# A nanobody at the helix and strand edge of dynein light chain

The starting design was a nanobody that lay across a helix and a neighbouring strand of its target, dynein light chain.

Target sequence: MSEELQQESVDITSAALEKFTIEKDIAAQIKKEFDRRHGPTWHVVVGKNFGSYVTHETKHFIYFYVGSLAILIWKS

Starting nanobody: QVQLVESGGGLVQAGGSLKVSCAASGRTFDIRAMAWFRQAPGKEREFVSGILRDGSTNYADSVKGRFTISRDNTKNTVSLQMDSLKPEDTAVYYCAASQIGLIGLRGERYFDYWGQGTQVTVSS

Computed backbone of the complex, before any changes:
């Protein structure tokens, strides 16, 4: 995932965290914004402790933390 | 609250080496990344190197191959080994920490905590 897209992912996530506290609402907001900016179809998981097994487009997958919160974003 | 204290700065001749260190204390549980920035007189503060909790590292192009960032897992300490120093490396070096654990982040806005800086001067 490009450095530009990595920074965008963090910026979109930070904005969502300012508005929402419930993990599913944070994930929904992030997905909505990615679909709007980059076209469908993006998927987002937000939580503190989860496993994942996903198929994604090359260079369209990112996983990072904000404090104790894990953010997973991918396109398929 | 997280407190960052830099140490190890000083005067060194061009071609020489210097190691700077940063100790983090306080509520460090949520810290996911630590980094070094530097600011030369009359210039904006710039990213130098970063390291994630998992050991992943990133370097500014201007320092790749000359600088090595490392982390001491037991003491919440990050160090920057600076080899083959040049006069243009002269700057105040700042330790920074972030709750965001993503190695591609280089902007100051992503770092929540900052030390007071340590001066590194490279003479020709």
């Amino acid at each position: 995932m490009s450095e530009e897209l990595q920074q965008e992912s963090v910026d979109i996530t930070s904005a969502a965290l300012e508005k929402f506290t419930i993990e599913k609402d944070i994930a929904a907001q992030i997905k909505k914004e990615f679909d709007r900016r980059h076209g469908p179809t993006w998927h987002v998981v937000v939580g503190k402790n989860f496993g994942s097994y996903v198929t994604h487009e090359t260079k369209h997958f990112i996983y990072f933390y904000v404090g104790s919160l894990a953010i997973l974003i991918w396109k398929s | 609250q997280v407190q960052l204290v830099e140490s190890g700065g000083g005067l060194v001749q061009a071609g020489g080496s210097l190691k700077v260190s940063c100790a983090a204390s306080g509520r460090t549980f949520d810290i996911r990344a630590m980094a070094w920035f530097r600011q030369a007189p009359g210039k904006e503060r710039e990213f130098v190197s970063g390291i994630l909790r998992d050991g992943s590292t990133n370097y500014a192009d201007s320092v790749k191959g000359r600088f090595t960032i490392s982390r001491d897992n037991t003491k919440n300490t990050v160090s920057l080994q600076m080899d083959s120093l040049k006069p243009e490396d002269t700057a105040v070096y700042y330790c920074a920490a972030s709750q965001i654990g993503l190695i591609g982040l280089r902007g100051e806005r992503y770092f929540d905590y900052w030390g007071q800086g340590t001066q590194v001067t490279v003479s020709s």

All structures were computer models, and effects on binding were predicted from them rather than measured. Numbering runs sequentially along each chain, without an antibody scheme, and residues belong to the nanobody unless marked as the target's.

CDR3 supplied most of the interface. Q99 and G101 formed backbone hydrogen bonds with the main chain of target G67 and Y65, respectively, while L102 sat between target Q6 on the helix and target I62 and F64 on the strand. I100, G104, L105 and Y110 also met the helix, and R106 and R109 formed salt bridges with target E3 and D11. From CDR1, D30 and R32 reached the loop at target G67.

## Round 1

G to I at position 101, together with L to F at position 105, was predicted to destabilize the complex severely. G101 had paired with the backbone of target Y65, and L105 had rested on target Q7 and V10. The variant could not be placed reliably. Either larger side chain may have crowded the interface.

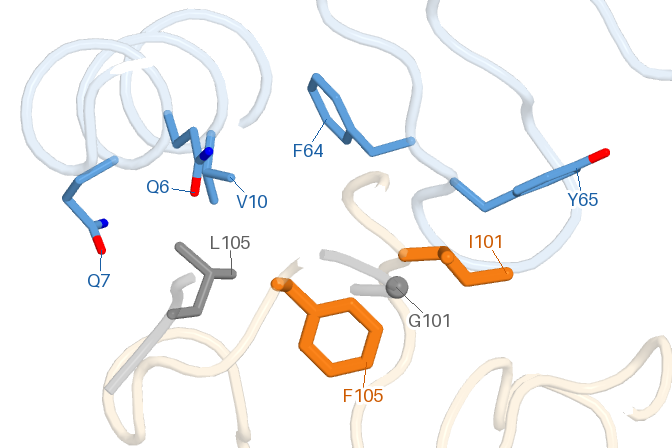
Positions 101 (G to I) and 105 (L to F) with target Q6, Q7, V10, F64 and Y65, showing old side chains in gray, new in orange and target residues in blue. The close-ups each come from a single predicted structure, whose polar contacts are dashed; a bond that most other predictions lack is treated as absent in the text.

## Round 2

Replacing L with Y at position 102 and R with H at positions 106 and 109 lowered predicted affinity. No dependable binding mode emerged. Histidine, short and mostly neutral, would poorly reproduce the salt bridges to target E3 and D11, although tyrosine might also have fitted badly beside target F64.

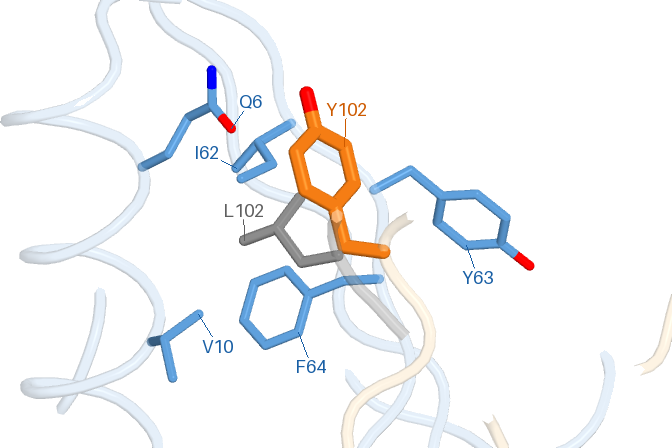
L to Y at position 102, with target Q6, I62 and F64.

## Round 3

On its own, L to H at position 102 was predicted to weaken binding. Leucine had nestled against target Q6, I62 and F64, whereas the variant's placement was uncertain. A polar ring probably suited this largely hydrophobic patch less well.

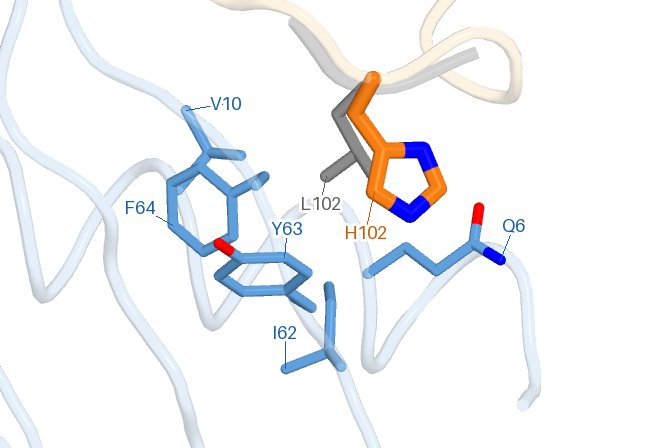
L to H at position 102, with target Q6, I62 and F64.

## Round 4

L to I at position 102 and G to S at position 104 left predicted affinity about level, and the starting design remained the incumbent. Isoleucine exchanged target I62 for target V10, while serine touched target E3 and hydrogen-bonded to target Q6. Elsewhere, R106 lost its salt bridge and Y110 its packing against target D11, so gains and losses may have cancelled.

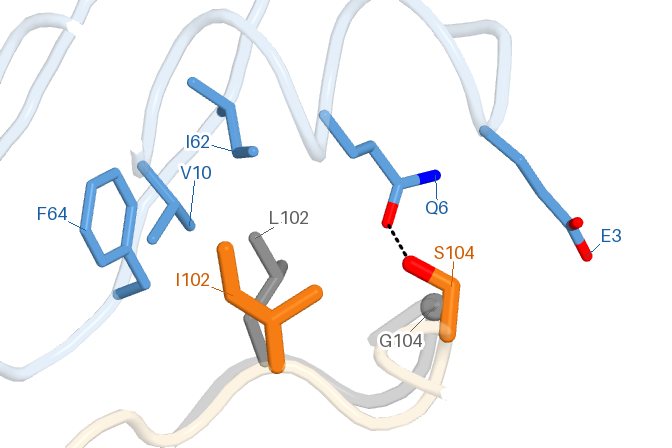
Positions 102 (L to I) and 104 (G to S), with target E3, Q6, V10, I62 and F64.

## Round 5

Y to A at position 110 was predicted to destabilize the complex. Tyrosine had covered target Q7, V10 and D11 and hydrogen-bonded to the last of these. Alanine offers neither a broad ring nor a hydroxyl, which may explain why the variant found no convincing orientation.

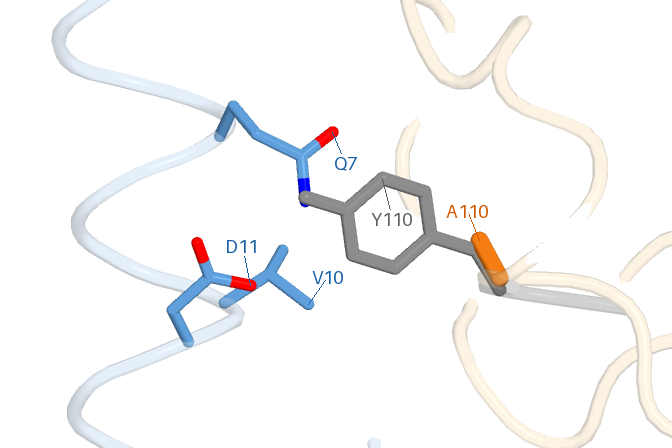
Y to A at position 110, with target Q7, V10 and D11.

## Round 6

With F to S at position 29, Q to V at position 99 and L to I at position 102, predicted affinity rose, and this variant became the incumbent. Position 29, in CDR1, had no persistent target contact before or after. V99 preserved the backbone bond to target G67, I102 lay against target Q6 and F64, and R106 gained packing against target E3. Valine and isoleucine favor extended backbones and may have steadied CDR3 beside the strand, but no single replacement could be credited.

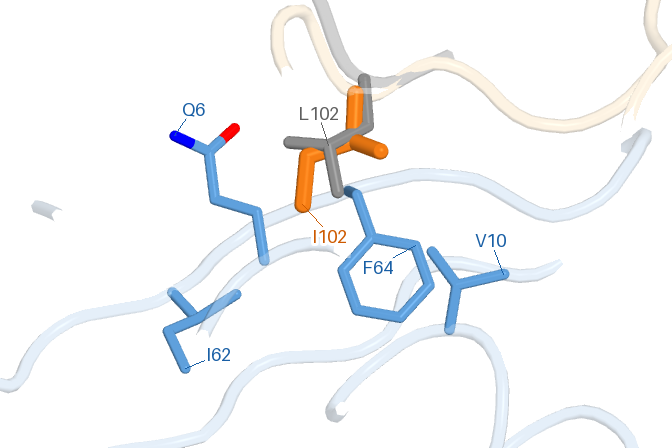
L to I at position 102, with target Q6, V10, I62 and F64.

## Round 7

I to T at position 103 made little difference to predicted binding and was not adopted in this round. Both residues merely grazed target Q6, consistent with a peripheral CDR3 position that accepted either polarity.

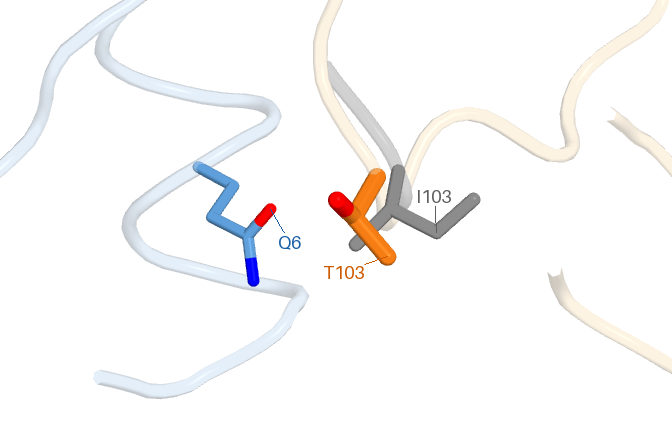
I to T at position 103, with target Q6.

## Round 8

After Y to T at position 110, predicted affinity fell. Where tyrosine had spanned target Q7, V10 and D11, threonine only brushed target Q7, and R106 lost its packing against target E3. Threonine has a hydroxyl, but apparently lacked the ring's reach.

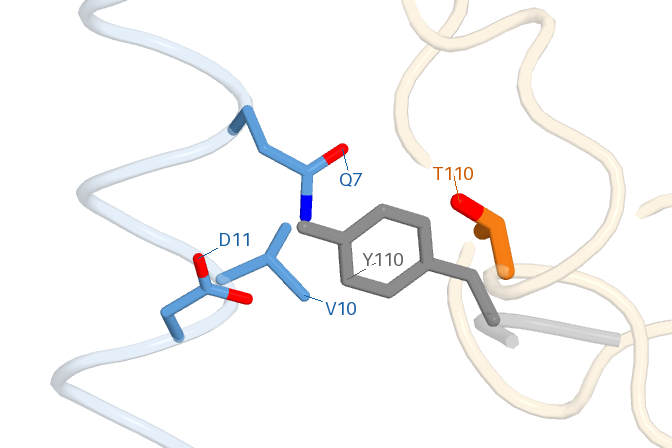
Y to T at position 110, with target Q7, V10 and D11.

## Round 9

A to R at position 33 and L to V at position 105 were predicted to strengthen binding, and both were carried forward. Neither residue at position 33, in CDR1, engaged the target consistently. The incumbent's L105 had rested on target V10 alone, whereas valine met target Q7 as well. The compact side chain may have fitted the helix better, though an indirect contribution from R33 remained possible.

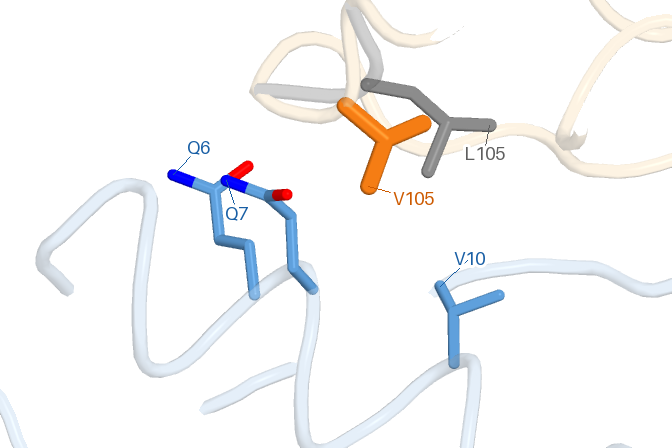
L to V at position 105, with target Q6, Q7 and V10.

## Round 10

Combining R to H at position 106 with R to I at position 109 sharply lowered predicted affinity. The arginines had paired with target E3 and D11, and without them the nanobody had no well-defined placement. Lost charge complementarity with the acidic helix was a likely cause, with each arginine's share unresolved.

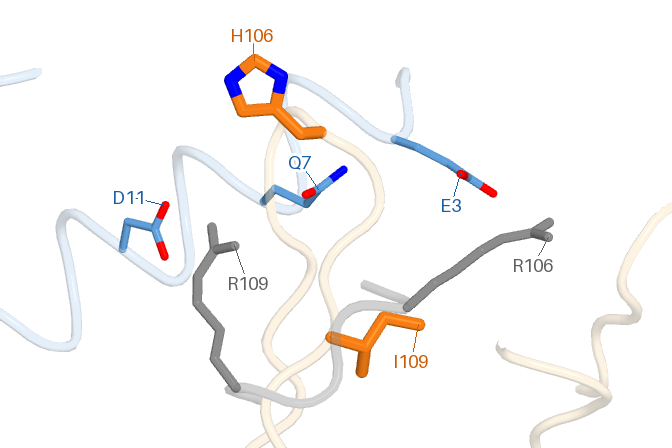
Positions 106 (R to H) and 109 (R to I), superimposed on the earlier design's pose, with target E3, Q7 and D11.

## Round 11

R to W at position 32 left the predicted stability of the complex essentially unchanged, so arginine stayed. Tryptophan preserved the contact with target Y65 and the hydrogen bond to the backbone of target G67, and added packing against that glycine. A positive charge therefore seemed dispensable at this CDR1 position.

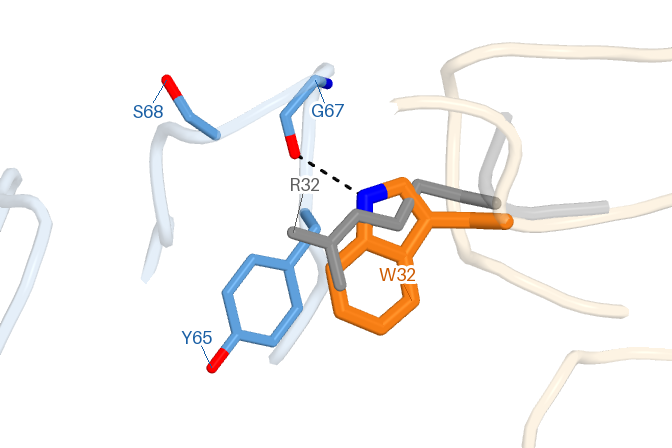
R to W at position 32, with target Y65, G67 and S68.

## Round 12

V to D at position 99, paired with I to R at position 102, was predicted to weaken binding greatly. V99 had bonded to the main chain of target G67, and I102 had adjoined target Q6 and F64. The variant yielded no trustworthy arrangement, perhaps because either new charge would have had to shed water without a compensating partner.

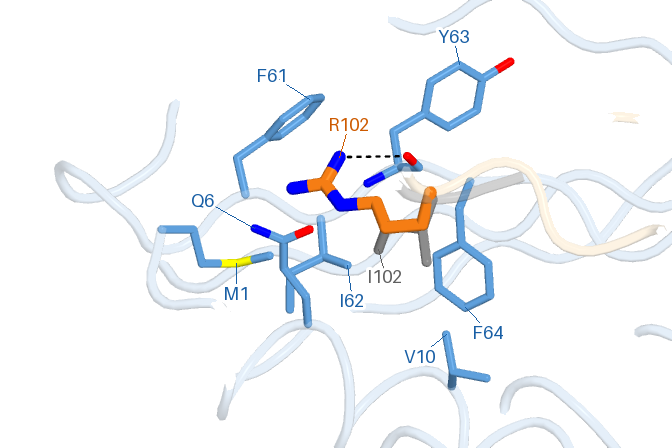
I to R at position 102, with target Q6, V10, I62 and F64.

## Round 13

When V to D at position 99 accompanied V to G at position 105, predicted affinity fell steeply. The models did not settle on a binding mode. Glycine removed the side chain that had covered target Q7 and V10, while aspartate may have disturbed backbone pairing with target G67. Aspartate was again suspect, but its effect was not isolated.

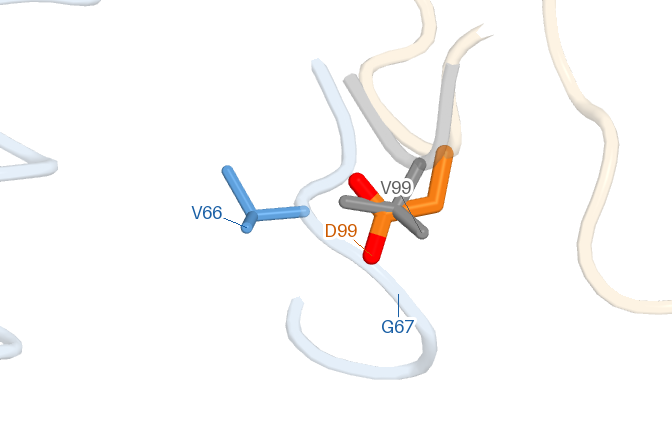
V to D at position 99, with target V66 and G67.

## Round 14

I to T at position 103, now in a design carrying R33 and V105, was predicted to stabilize the complex and gave a new incumbent. Both side chains only skimmed target Q6, so the contacts did not explain the gain. The same replacement had been neutral in round 7, suggesting that its value depended on the surrounding sequence.

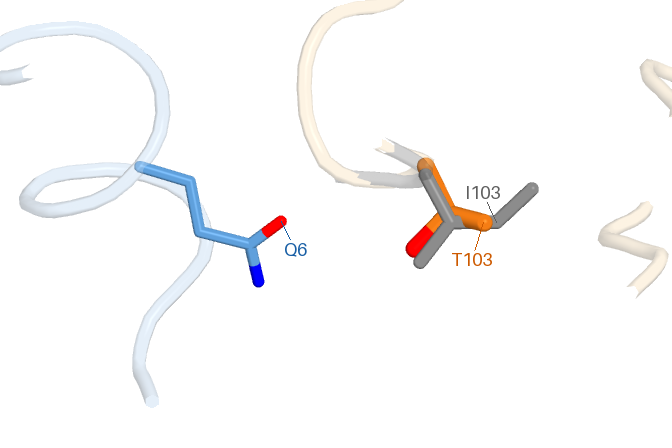
I to T at position 103, with target Q6.

## Round 15

Y to H at position 110 caused a large fall in predicted affinity. Histidine touched and hydrogen-bonded to target Q7, but gave up tyrosine's packing against target V10 and D11 and its hydrogen bond to that aspartate. A smaller, more polar ring appeared unable to serve the same stretch of helix.

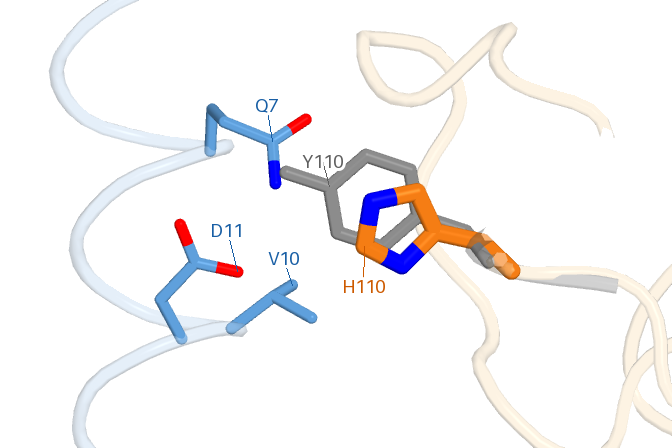
Y to H at position 110, with target Q7, V10 and D11.

## Round 16

V to L at position 99 was about neutral for predicted binding, and valine was retained. The hydrogen bond to target G67 persisted. Because it joined two backbones, it could plausibly accommodate either aliphatic side chain.

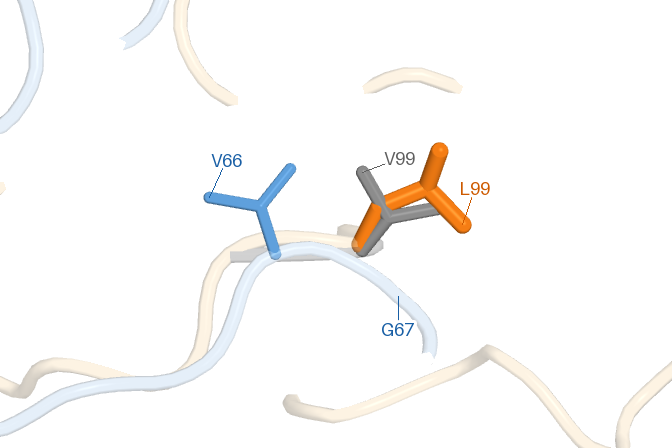
V to L at position 99, with target V66 and G67.

## Round 17

Together, D to N at position 30 and R to Y at position 106 were predicted to weaken binding. Asparagine kept aspartate's contact with target G67, but tyrosine lost the salt bridge to target E3 and found no lasting partner. G104 also lost its backbone hydrogen bond to target Q6. New packing of I102 against target V10 and V105 against target Q6 apparently did not compensate. The contacts pointed to position 106 without excluding position 30.

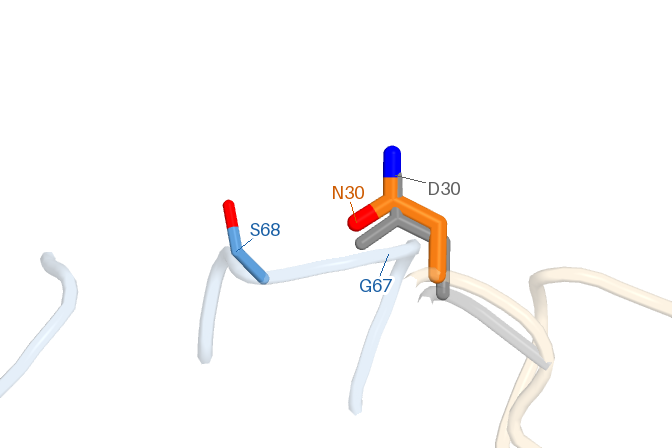
D to N at position 30, with target G67 and S68.

## Round 18

I to G at position 102 and Y to F at position 110 were predicted to destabilize the complex greatly. Glycine deleted the side chain facing target Q6 and F64, and phenylalanine lacked the hydroxyl for bonding to target D11. The variant's position was uncertain, and either loss could have contributed.

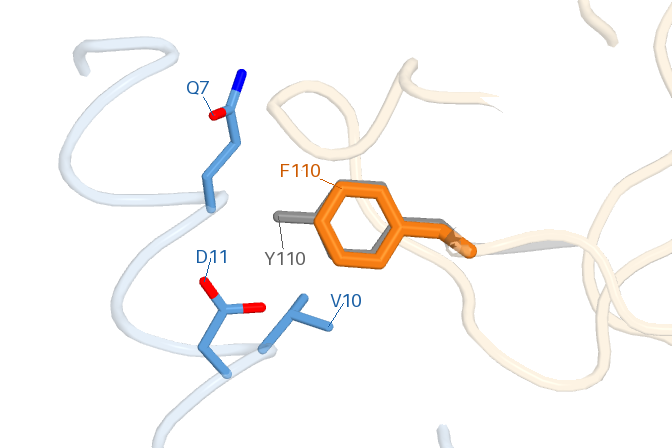
Y to F at position 110, superimposed on the earlier design's pose, with target Q7, V10 and D11.

## Round 19

With R to L at position 32, V to A at position 99 and R to H at position 106, predicted affinity fell sharply. L32 touched target Y65 and G67 but lacked arginine's hydrogen bond, while A99 kept its backbone pairing. H106 lay against target E3, with a hydrogen bond in place of the salt bridge. Poorer polar interactions at both loop and helix may have added up.

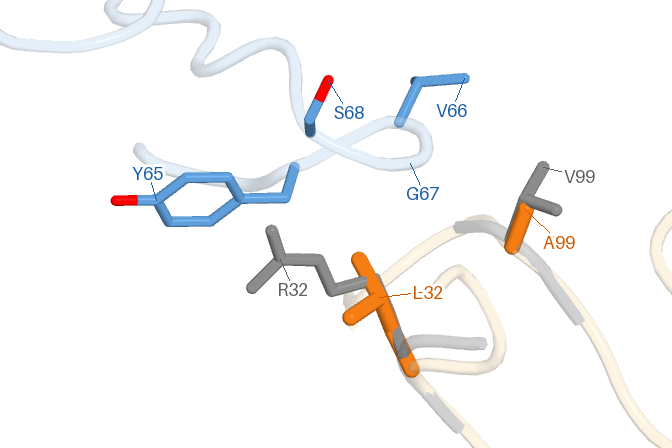
Positions 32 (R to L) and 99 (V to A), with target Y65, V66, G67 and S68.

## The resulting design

The incumbent from round 14 was the best overall. It carried F to S at position 29, A to R at 33, Q to V at 99, L to I at 102, I to T at 103 and L to V at 105. Its predicted binding was far stronger than the starting design's, and its interface was modelled with moderate confidence.

Final nanobody: QVQLVESGGGLVQAGGSLKVSCAASGRTSDIRRMAWFRQAPGKEREFVSGILRDGSTNYADSVKGRFTISRDNTKNTVSLQMDSLKPEDTAVYYCAASVIGITGVRGERYFDYWGQGTQVTVSS

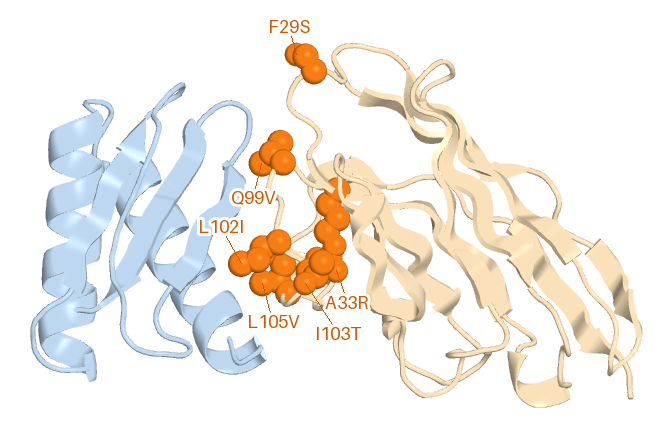
The final complex, with the target pale blue, the nanobody pale orange and side chains that differ from the start as orange spheres.

## What the target asks of a binder

The predictions favored a CDR3 that joined backbone pairing to side-chain packing. Positions 99 and 101 bonded to the main chain of target G67 and Y65, with valine or leucine acceptable at 99 and glycine retained at 101. Compact aliphatic residues suited position 102, against target Q6 and F64, and position 105, against target Q7 and V10. I100 also covered target V10 but was never varied.

Along the helix, the models preferred tyrosine at 110, reaching target V10 and D11, and arginine at 106, opposite target E3. The case for R109 was less clear, since it was never replaced alone and its salt bridge was not among the final contacts. In CDR1, arginine or tryptophan at 32 could both rest on target Y65 and hydrogen-bond to target G67.

The predictions argued most directly against smaller residues at 110 and histidine at 102. On the less certain evidence of combined replacements, they also discouraged charge at 99 or 102, added bulk at 101 or 105, glycine at 102 or 105, and the loss of arginine at 106.